# Fitting a minibinder to an actinomycete GntR-type protein

The surface this binder covers is mostly helical and rich in leucine, alanine, valine and methionine, with polar and charged side chains scattered among them. It belongs to an HTH gntR-type domain-containing protein from Actinomycetes, and the sequence may be just one domain. The binder has 76 residues and four helices.

Target: MKTHERVMAWVTEELQSGRLTIGDHLPGERALAEALGISRGSLREALRVLEALGTIRTSTGSGPRSGTILTAAPEQALALALSMQLATRHVEHEHIYEARLLLETWSAEHAELGASDLAAAEALLDRMDDPALAVPDFLELDAEFHVTIARAAHNPLLSTLMDALRTSIADHTRERAEALPDWPSTAVRLRSEHRGILERLRADDRAGAAERIRAHIRGYYRETSQSAPTPDA

Starting binder: MSEEDRERLRRLLRAVFSRNKEYFRRLFDDDDDDDDDIDSLVDSAVEFLVALFDKSNSPEFKTVIDLYEKLNKILF

Predicted starting complex, target first:
């Protein structure tokens, strides 16, 4: 059994027995290495792997918060799994659209925006009002607006999954914009839709905000899927 | 966490990690690239994560797995 496997097996047994719980410090490196019959160098290497898996956090210094803490949170491992798949598999535009509908409408239904969240969202919309913005710059601000709403749901899973998808979403919306015949008209509509969403959130109308977000995402996908507008005669 | 939910999570993580064995080989900085060694490591990581999630105090754990499975079906 490799050293990494010994360390993982030890942590698993301590968890199952109840001798270790999430949030606890692991034993010091010297003590743990002795208990497992491995070198301290091998233990450090194994702990780096556990940290890369998002299951421990190492803090430096001396004091009650220093050392290695078991910090497993389901959202971190699942976001890692999602990121690994996004890095290695192709994702179709329509699949990104459906993922946005799922995550963003749920976020709106559970959003609890405080004064600072609302101010941050409004500042983003104010920046998007600049008619000189290039398409990529507008869509970067757009993505940040939607992430701000997702953070306001105060659900670490949603925030972490949205963050894992962020680059895929940004690339998707930009690529779709290339099909648009009249970006200035689209931008005017998107600005209006964003303001409508924020209005519902200020009114604490979560269901209304979710409906507006759904229509917003559907409208953009539908518009970018259609033929170029018929020219005026 | 129910036994059904543990098995759902195990299958999900095993499928993802087995697809991404190159990630684990590089992460461990191991010049032994035998697939049997990597498969054992993937199995160990999966069981480790399942055990951690089982002991998590997240009240939304079933919702977390359900959401991830829906998202995974949509994307892939």
């Amino acid at each position: 059994m490799k050293t990494h496997e010994r360390v993982m097996a030890w942590v698993t047994e301590e968890l199952q027995s109840g001798r270790l719980t999430i949030g606890d410090h692991l034993p010091g490196e010297r003590a743990l290495a002795e208990a497992l019959g491995i070198s301290r160098g091998s233990l450090r290497e194994a702990l780096r792997v556990l940290e890369a898996l998002g299951t421990i956090r190492t803090s430096t210094g001396s004091g009650p918060r220093s050392g290695t803490i078991l910090t497993a949170a389901p959202e971190q491992a699942l976001a890692l799994a999602l990121s690994m798949q996004l890095a290695t598999r192709h994702v179709e535009h329509e699949h990104i659209y459906e993922a946005r509908l799922l995550l963003e409408t749920w976020s709106a239904e559970h959003a609890e925006l405080g004064a600072s969240d609302l101010a941050a969202a409004e500042a983003l919309l104010d920046r998007m009002d600049d008619p000189a913005l290039a398409v990529p710059d507008f869509l970067e601000l757009d993505a940040e607006f939607h992430v701000t709403i997702a953070r306001a749901a105060h659900n670490p899973l949603l925030s972490t999954l949205m963050d894992a998808l962020r680059t895929s979403i940004a690339d998707h919306t930009r690529e779709r914009a290339e099909a648009l015949p009249d970006w200035p008209s689209t931008a005017v509509r998107l600005r209006s839709e964003h303001r409508g969403i924020l209005e519902r959130l200020r009114a604490d109308d979560r269901a209304g905000a979710a409906e507006r977000i759904r229509a917003h995402i559907r409208g953009y996908y539908r518009e970018t899927s259609q033929s170029a507008p018929t020219p005026d005669a | 966490m129910s036994e059904e939910d543990r098995e759902r999570l195990r299958r999900l993580l095993r499928a993802v990690f087995s697809r991404n064995k190159e990630y684990f080989r590089r992460l461990f900085d191991d010049d032994d690239d035998d697939d049997d060694d990597i498969d054992s490591l993937v199995d160990s990581a999966v069981e480790f994560l399942v055990a951690l999630f089982d002991k998590s105090n997240s009240p939304e754990f079933k919702t977390v797995i359900d959401l991830y499975e829906k998202l995974n079906k949509i994307l892939f």

All structures and outcomes are computed rather than measured, with each change judged by how a prediction rates the interface. Each variant is built on, and compared with, the best design so far, called the template.

## 1. Positions 19 and 64

Changing arginine 19 to glutamine and valine 64 to methionine is computed to be favorable. In helix 1, Gln19 removes a positive charge beside target Arg89. In helix 4, the longer Met64 keeps valine's contact with target Leu157 and also reaches Pro74. Less repulsion, fuller packing or both could explain the gain. This variant becomes the template.

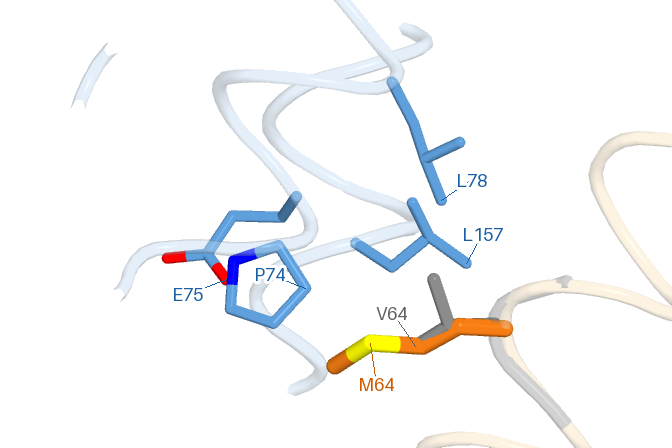
Valine 64 to methionine near target Pro74, Leu78 and Leu157, with the old side chain gray, the new one orange and target residues blue. Each close-up shows one of several predicted models, with close polar atoms joined by dashes; the description keeps to bonds found in a majority of the models.

## 2. Positions 20 and 70

Asparagine 20 to glutamine, with lysine 70 to glutamate, is expected to reduce affinity sharply. Loop residue 20 still touches target Met84 and hydrogen-bonds to Thr88, while residue 70 in helix 4 still meets target Leu102 despite its reversed charge. These preserved contacts leave the drop unexplained.

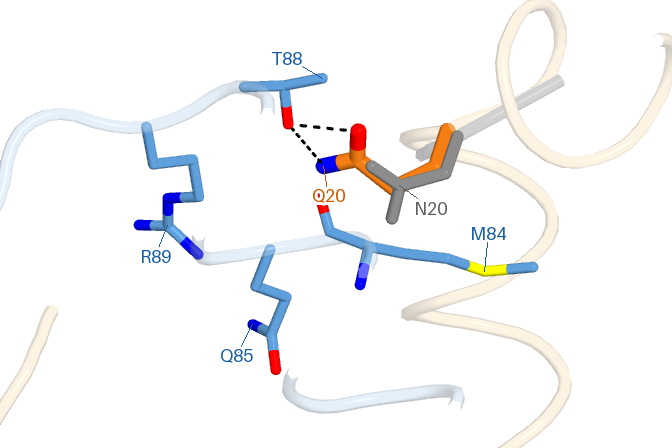
Asparagine 20 to glutamine, with target Met84 and Thr88.

## 3. Positions 20 and 56

Pairing asparagine 20 to glutamine with serine 56 to leucine is computed to be strongly unfavorable. Gln20 retains its partners, and Leu56 in helix 3 rests against target Ile22, Ala72 and Pro74, where serine made little contact. Binder Asp30 loses its salt bridge to target Lys2, though that need not be the cause.

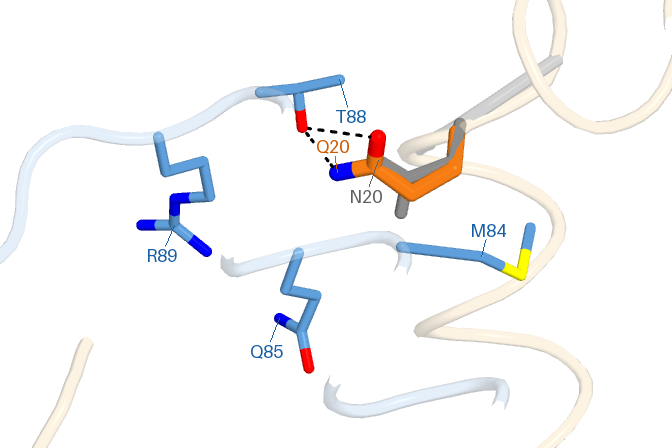
Asparagine 20 to glutamine beside target Met84, Gln85 and Thr88.

## 4. Positions 52, 58 and 60

Together, leucine 52 to isoleucine, serine 58 to tyrosine and glutamate 60 to histidine are expected to enhance affinity. Ile52 in helix 3 keeps target Thr55 and Ala72 but gives up Leu15, Ile22 and Leu70. In the following loop, Tyr58 lays its ring against target Pro74 and hydrogen-bonds to Glu75, where serine had no stable partner. Position 60 makes no lasting contact either way. Tyrosine is a plausible source of the gain, but is not tested alone. All three changes enter the template.

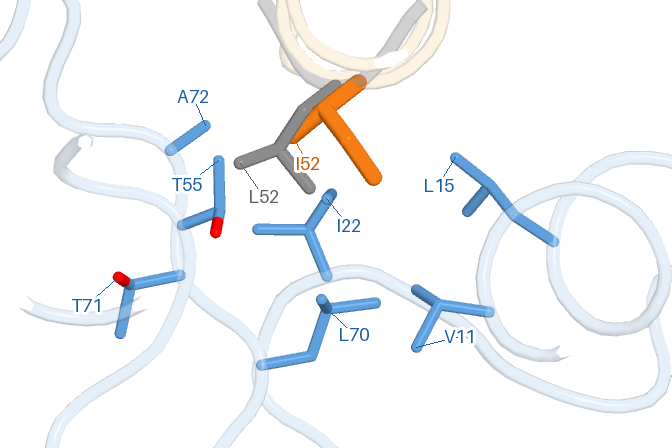
Leucine 52 to isoleucine among target Leu15, Ile22, Thr55, Leu70 and Ala72.

## 5. Positions 41, 63 and 75

Leucine 41 to phenylalanine, threonine 63 to glutamate and leucine 75 to phenylalanine prove highly unfavorable in the computation. Phe41 in helix 3 extends beyond target Glu5 to His4, Met8 and Val49. In helix 4, Glu63 newly meets target Trp106, and Phe75 spreads from around Ala99 to Leu82, Leu86 and Val91. Binder Val16 meanwhile leaves target Ala81 and Gln85, so local bulk may disturb the wider fit.

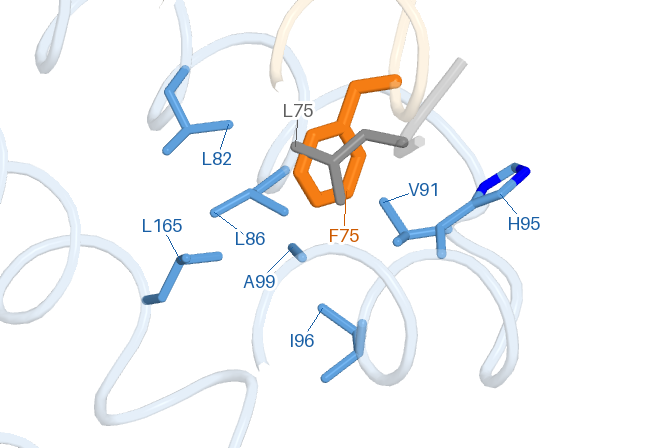
Leucine 75 to phenylalanine, with target Leu82, Leu86, Val91 and Ala99.

## 6. Positions 27 and 55

Predicted affinity falls steeply with leucine 27 to tyrosine and lysine 55 to valine. Tyr27 in helix 2 keeps target Val49, adds His4 and hydrogen-bonds to the Glu45 backbone. Val55 in helix 3 still touches target Leu15. However, binder Phe17 loses target Met84 and binder Asn20 loses its bond to Thr88, suggesting a costly shift in seating.

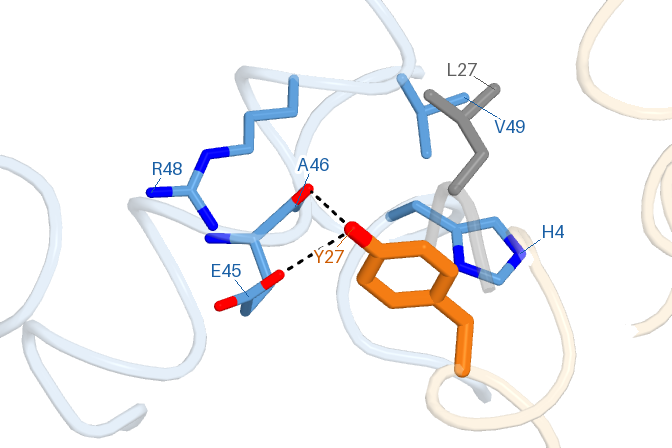
Leucine 27 to tyrosine near target His4, Glu45 and Val49, with the old binder overlaid on the new pose.

## 7. Positions 28, 56 and 75

The combination of phenylalanine 28 to leucine, serine 56 to leucine and leucine 75 to phenylalanine is computed to be very unfavorable. In helix 2, Phe28 lies against target His4 and Val49 and makes a backbone hydrogen bond with His4; leucine meets only Glu45. Leu56 and Phe75 again gain nonpolar neighbors, apparently without compensating.

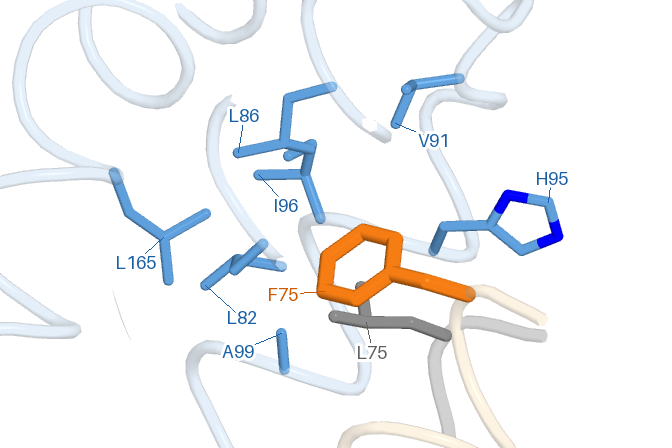
Leucine 75 to phenylalanine amid target Leu82, Val91, Ile96 and Leu165.

## 8. Positions 19 and 28

A large loss of affinity is expected from glutamine 19 to leucine plus phenylalanine 28 to isoleucine. Residue 19 only grazes the target in either form. Ile28 keeps target Val49 but loses His4, perhaps because a branched side chain cannot span the surface that a flat ring covers.

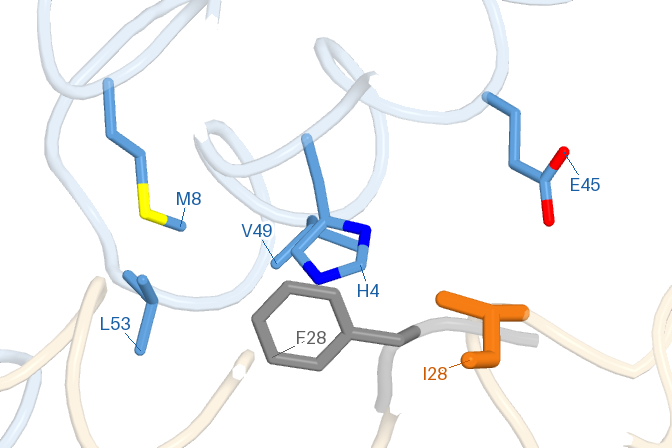
Phenylalanine 28 to isoleucine, with target His4 and Val49.

## 9. Positions 75 and 76

Leucine 75 to isoleucine with phenylalanine 76 to tyrosine is computed to be unfavorable. Ile75 trades target His95 and Ala99 for Val91. At the binder's C-terminus, Phe76 nestles among target Leu82, Gln85, Leu86, Arg89 and Val91, whereas tyrosine holds only Arg89. Its hydroxyl may suit this largely nonpolar site poorly.

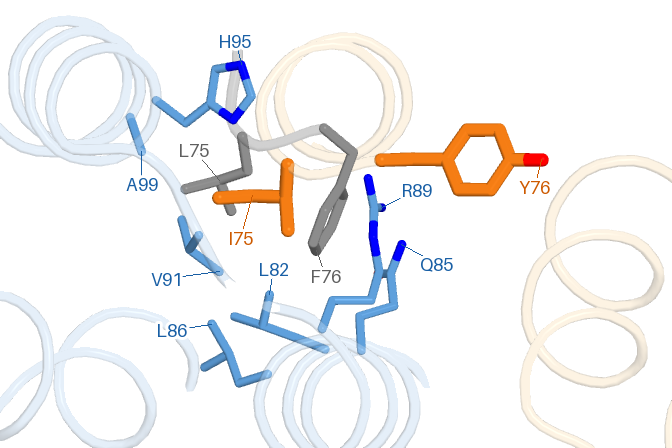
Leucine 75 to isoleucine and phenylalanine 76 to tyrosine near target Leu86, Arg89, Val91 and Ala99.

## 10. Positions 48 and 75

Phenylalanine 48 to tryptophan and leucine 75 to glutamine are expected to reduce affinity greatly. Trp48 in helix 3 retains target Met8, Val11, Leu50 and Thr55, adding a hydrogen bond to the Met8 backbone. Polar Gln75 loses target Ala99 and merely brushes His95. Either crowding at 48 or lost packing at 75 could be responsible.

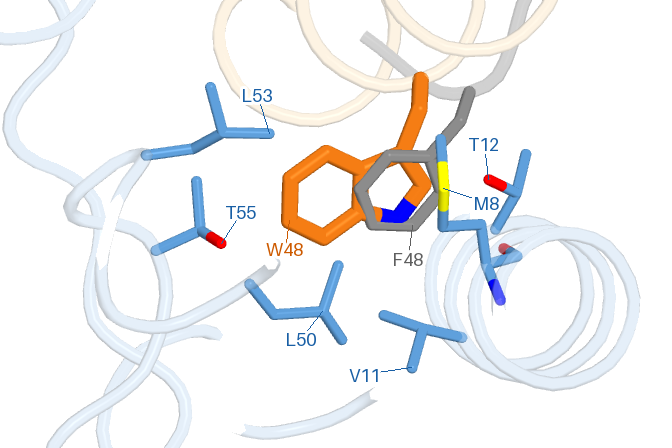
Phenylalanine 48 to tryptophan among target Met8, Val11, Leu50 and Thr55.

## 11. Positions 16, 20 and 41

With valine 16 to isoleucine, asparagine 20 to glutamine and leucine 41 to phenylalanine, the computed effect is strongly unfavorable. Ile16 in helix 1 keeps target Ala81 but loses Met84 and Gln85, and Gln20 no longer bonds to target Thr88. Phe41 again reaches target His4, Met8 and Val49. The larger side chains may keep helix 1 from settling as before.

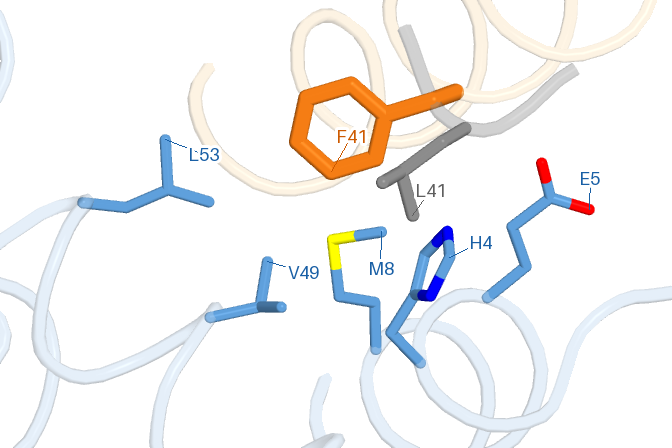
Leucine 41 to phenylalanine beside target His4, Glu5, Met8 and Val49.

## 12. Positions 52, 55 and 56

Three changes in helix 3, isoleucine 52 to alanine, lysine 55 to arginine and serine 56 to isoleucine, are expected to reduce affinity substantially. Arg55 adds a hydrogen bond to the backbone of target Leu15. Ala52 loses target Thr55 and Ala72 and, like Ile56, touches Pro74 instead. Alanine may be too small to fill the vacated space.

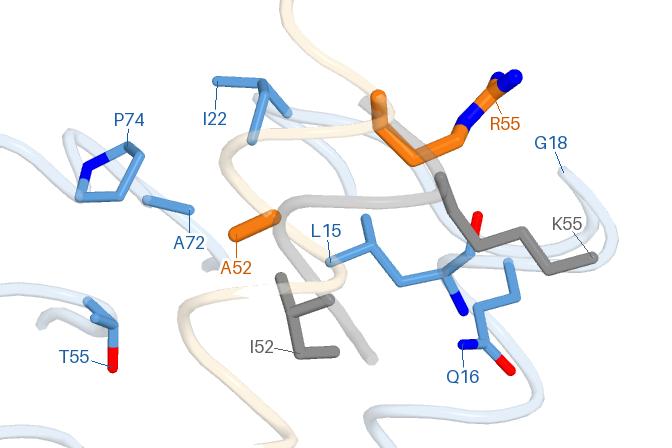
Isoleucine 52 to alanine and lysine 55 to arginine, with target Leu15, Thr55, Ala72 and Pro74.

## 13. Positions 20 and 68

Asparagine 20 to glutamine alongside tyrosine 68 to leucine is computed to be markedly unfavorable. Gln20 exchanges target Met84 and Thr88 for a bond to Gln85. Tyr68 in helix 4 contacts target Leu78, Leu82 and Leu161 while hydrogen-bonding to Gln85 and the Leu82 backbone. Leucine touches only Leu78 and Leu157 and has no hydroxyl, which probably contributes to the loss.

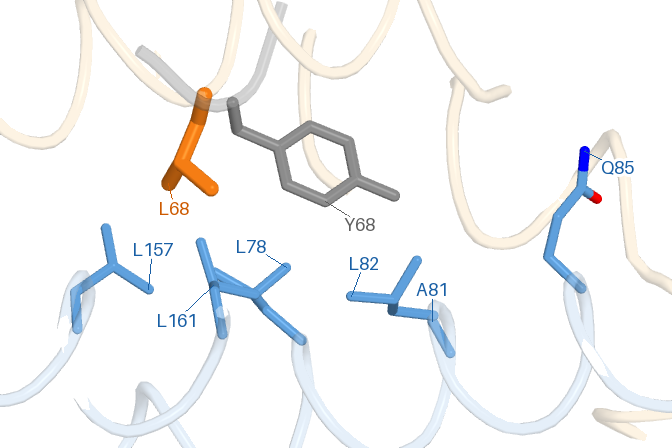
Tyrosine 68 to leucine near target Leu78, Leu82, Gln85 and Leu161.

## 14. Positions 12, 23 and 76

Lower affinity is expected from leucine 12 to tyrosine, tyrosine 23 to alanine and phenylalanine 76 to tyrosine. Tyr12 in helix 1 keeps target Leu78 and bonds to Gln85, while binder Tyr68 loses its own bond to Gln85. Ala23 in helix 2 keeps target Met84 but not Ala87. Tyr76 gains hydrogen bonds to the target backbone yet loses packing with Leu82 and Leu86, possibly a poor exchange.

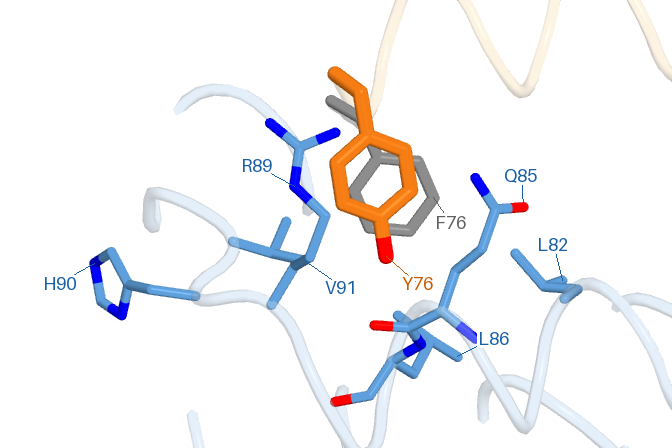
Phenylalanine 76 to tyrosine, with target Leu82, Gln85, Leu86 and Arg89.

## 15. Positions 12 and 27

Leucine 12 to phenylalanine with leucine 27 to tyrosine is computed to be very unfavorable. Phe12 adds target Ala77 to Leu78, and Tyr27 bonds to the backbone of target Glu45 and Ala46. As in variant 6, the binder's Phe17 and Asn20 lose their respective links to target Met84 and Thr88, which points toward the shared tyrosine without isolating it.

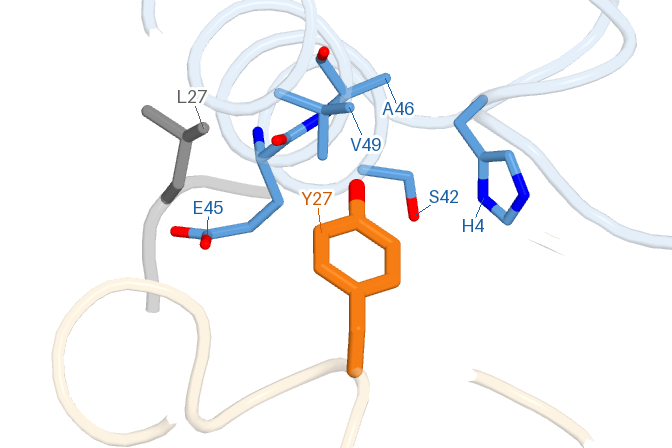
Leucine 27 to tyrosine near target Glu45, Ala46 and Val49, with the old binder superimposed on the new pose.

## 16. Positions 71, 75 and 76

Leucine 71 to methionine, leucine 75 to phenylalanine and phenylalanine 76 to tyrosine are expected to reduce affinity. Met71 in helix 4 keeps target Ala99 and Leu103, exchanging Leu161 for Leu82 and Leu102. Phe75 takes up target Leu82, Leu86 and Val91, while Tyr76 retains only Gln85. The neighboring rings may compete for one site.

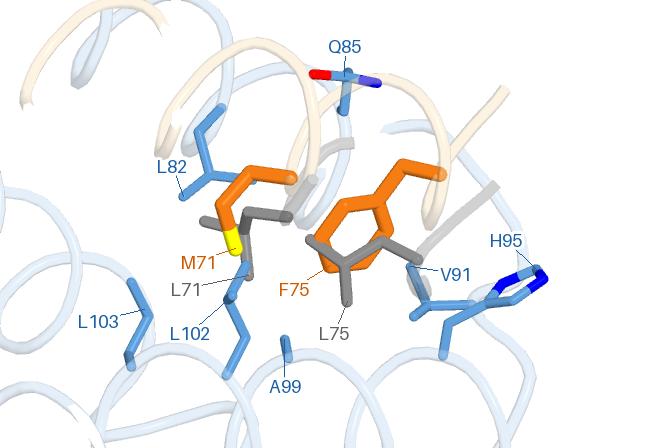
Leucine 75 to phenylalanine and leucine 71 to methionine among target Leu82, Val91, Ala99 and Leu103.

## 17. Positions 28 and 32

Phenylalanine 28 to leucine plus aspartate 32 to serine is computed to be strongly unfavorable. Leu28 touches target His4 but loses Val49 and the backbone hydrogen bond. Loop residue 32 has no stable target partner before or after, making the missing ring the likelier cause.

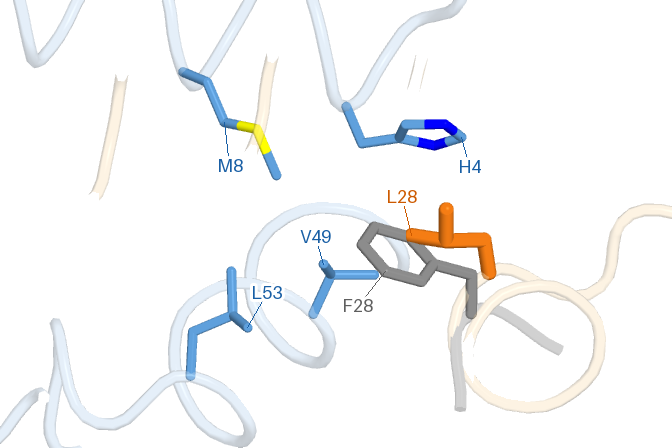
Phenylalanine 28 to leucine beside target His4, Met8 and Val49.

## The resulting design

The best design is variant 4, carrying Gln19, Ile52, Tyr58, His60 and Met64. Its interface is confidently predicted, and its expected affinity is far above that of the starting binder.

Final binder: MSEEDRERLRRLLRAVFSQNKEYFRRLFDDDDDDDDDIDSLVDSAVEFLVAIFDKSNYPHFKTMIDLYEKLNKILF

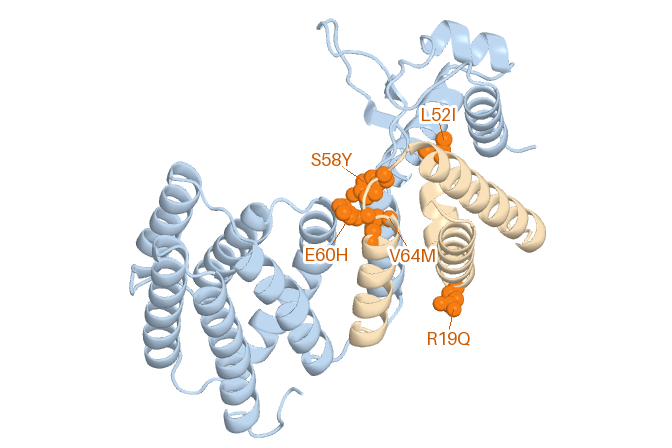
The final complex, with the target pale blue, the binder pale orange and side chains that differ from the start as orange spheres.

## What this target wants

The predictions favor well-fitted nonpolar side chains supported by polar anchors. Binder Phe28 covers target His4 and Val49, Phe48 sits by Met8 and Leu50, and Phe76 occupies the site around Leu82, Leu86 and Val91. Binder Tyr68 combines packing with a hydrogen bond to target Gln85, and compact Asn20 bonds to target Thr88.

Medium-sized aliphatic residues suit binder positions 16, 27, 52, 71 and 75. The favorable variants also bring a neutral residue 19 near target Arg89, and place Tyr58 and Met64 against target Pro74.

The predictions argue against glutamine at binder position 20, tyrosine at 27 or 76, aliphatic replacements at 28, phenylalanine at 41, bulky residues at 56, and phenylalanine, isoleucine or glutamine at 75. Since changes always come in groups, these preferences remain inferences. Above all, they caution against gaining local contacts at the expense of the fit elsewhere.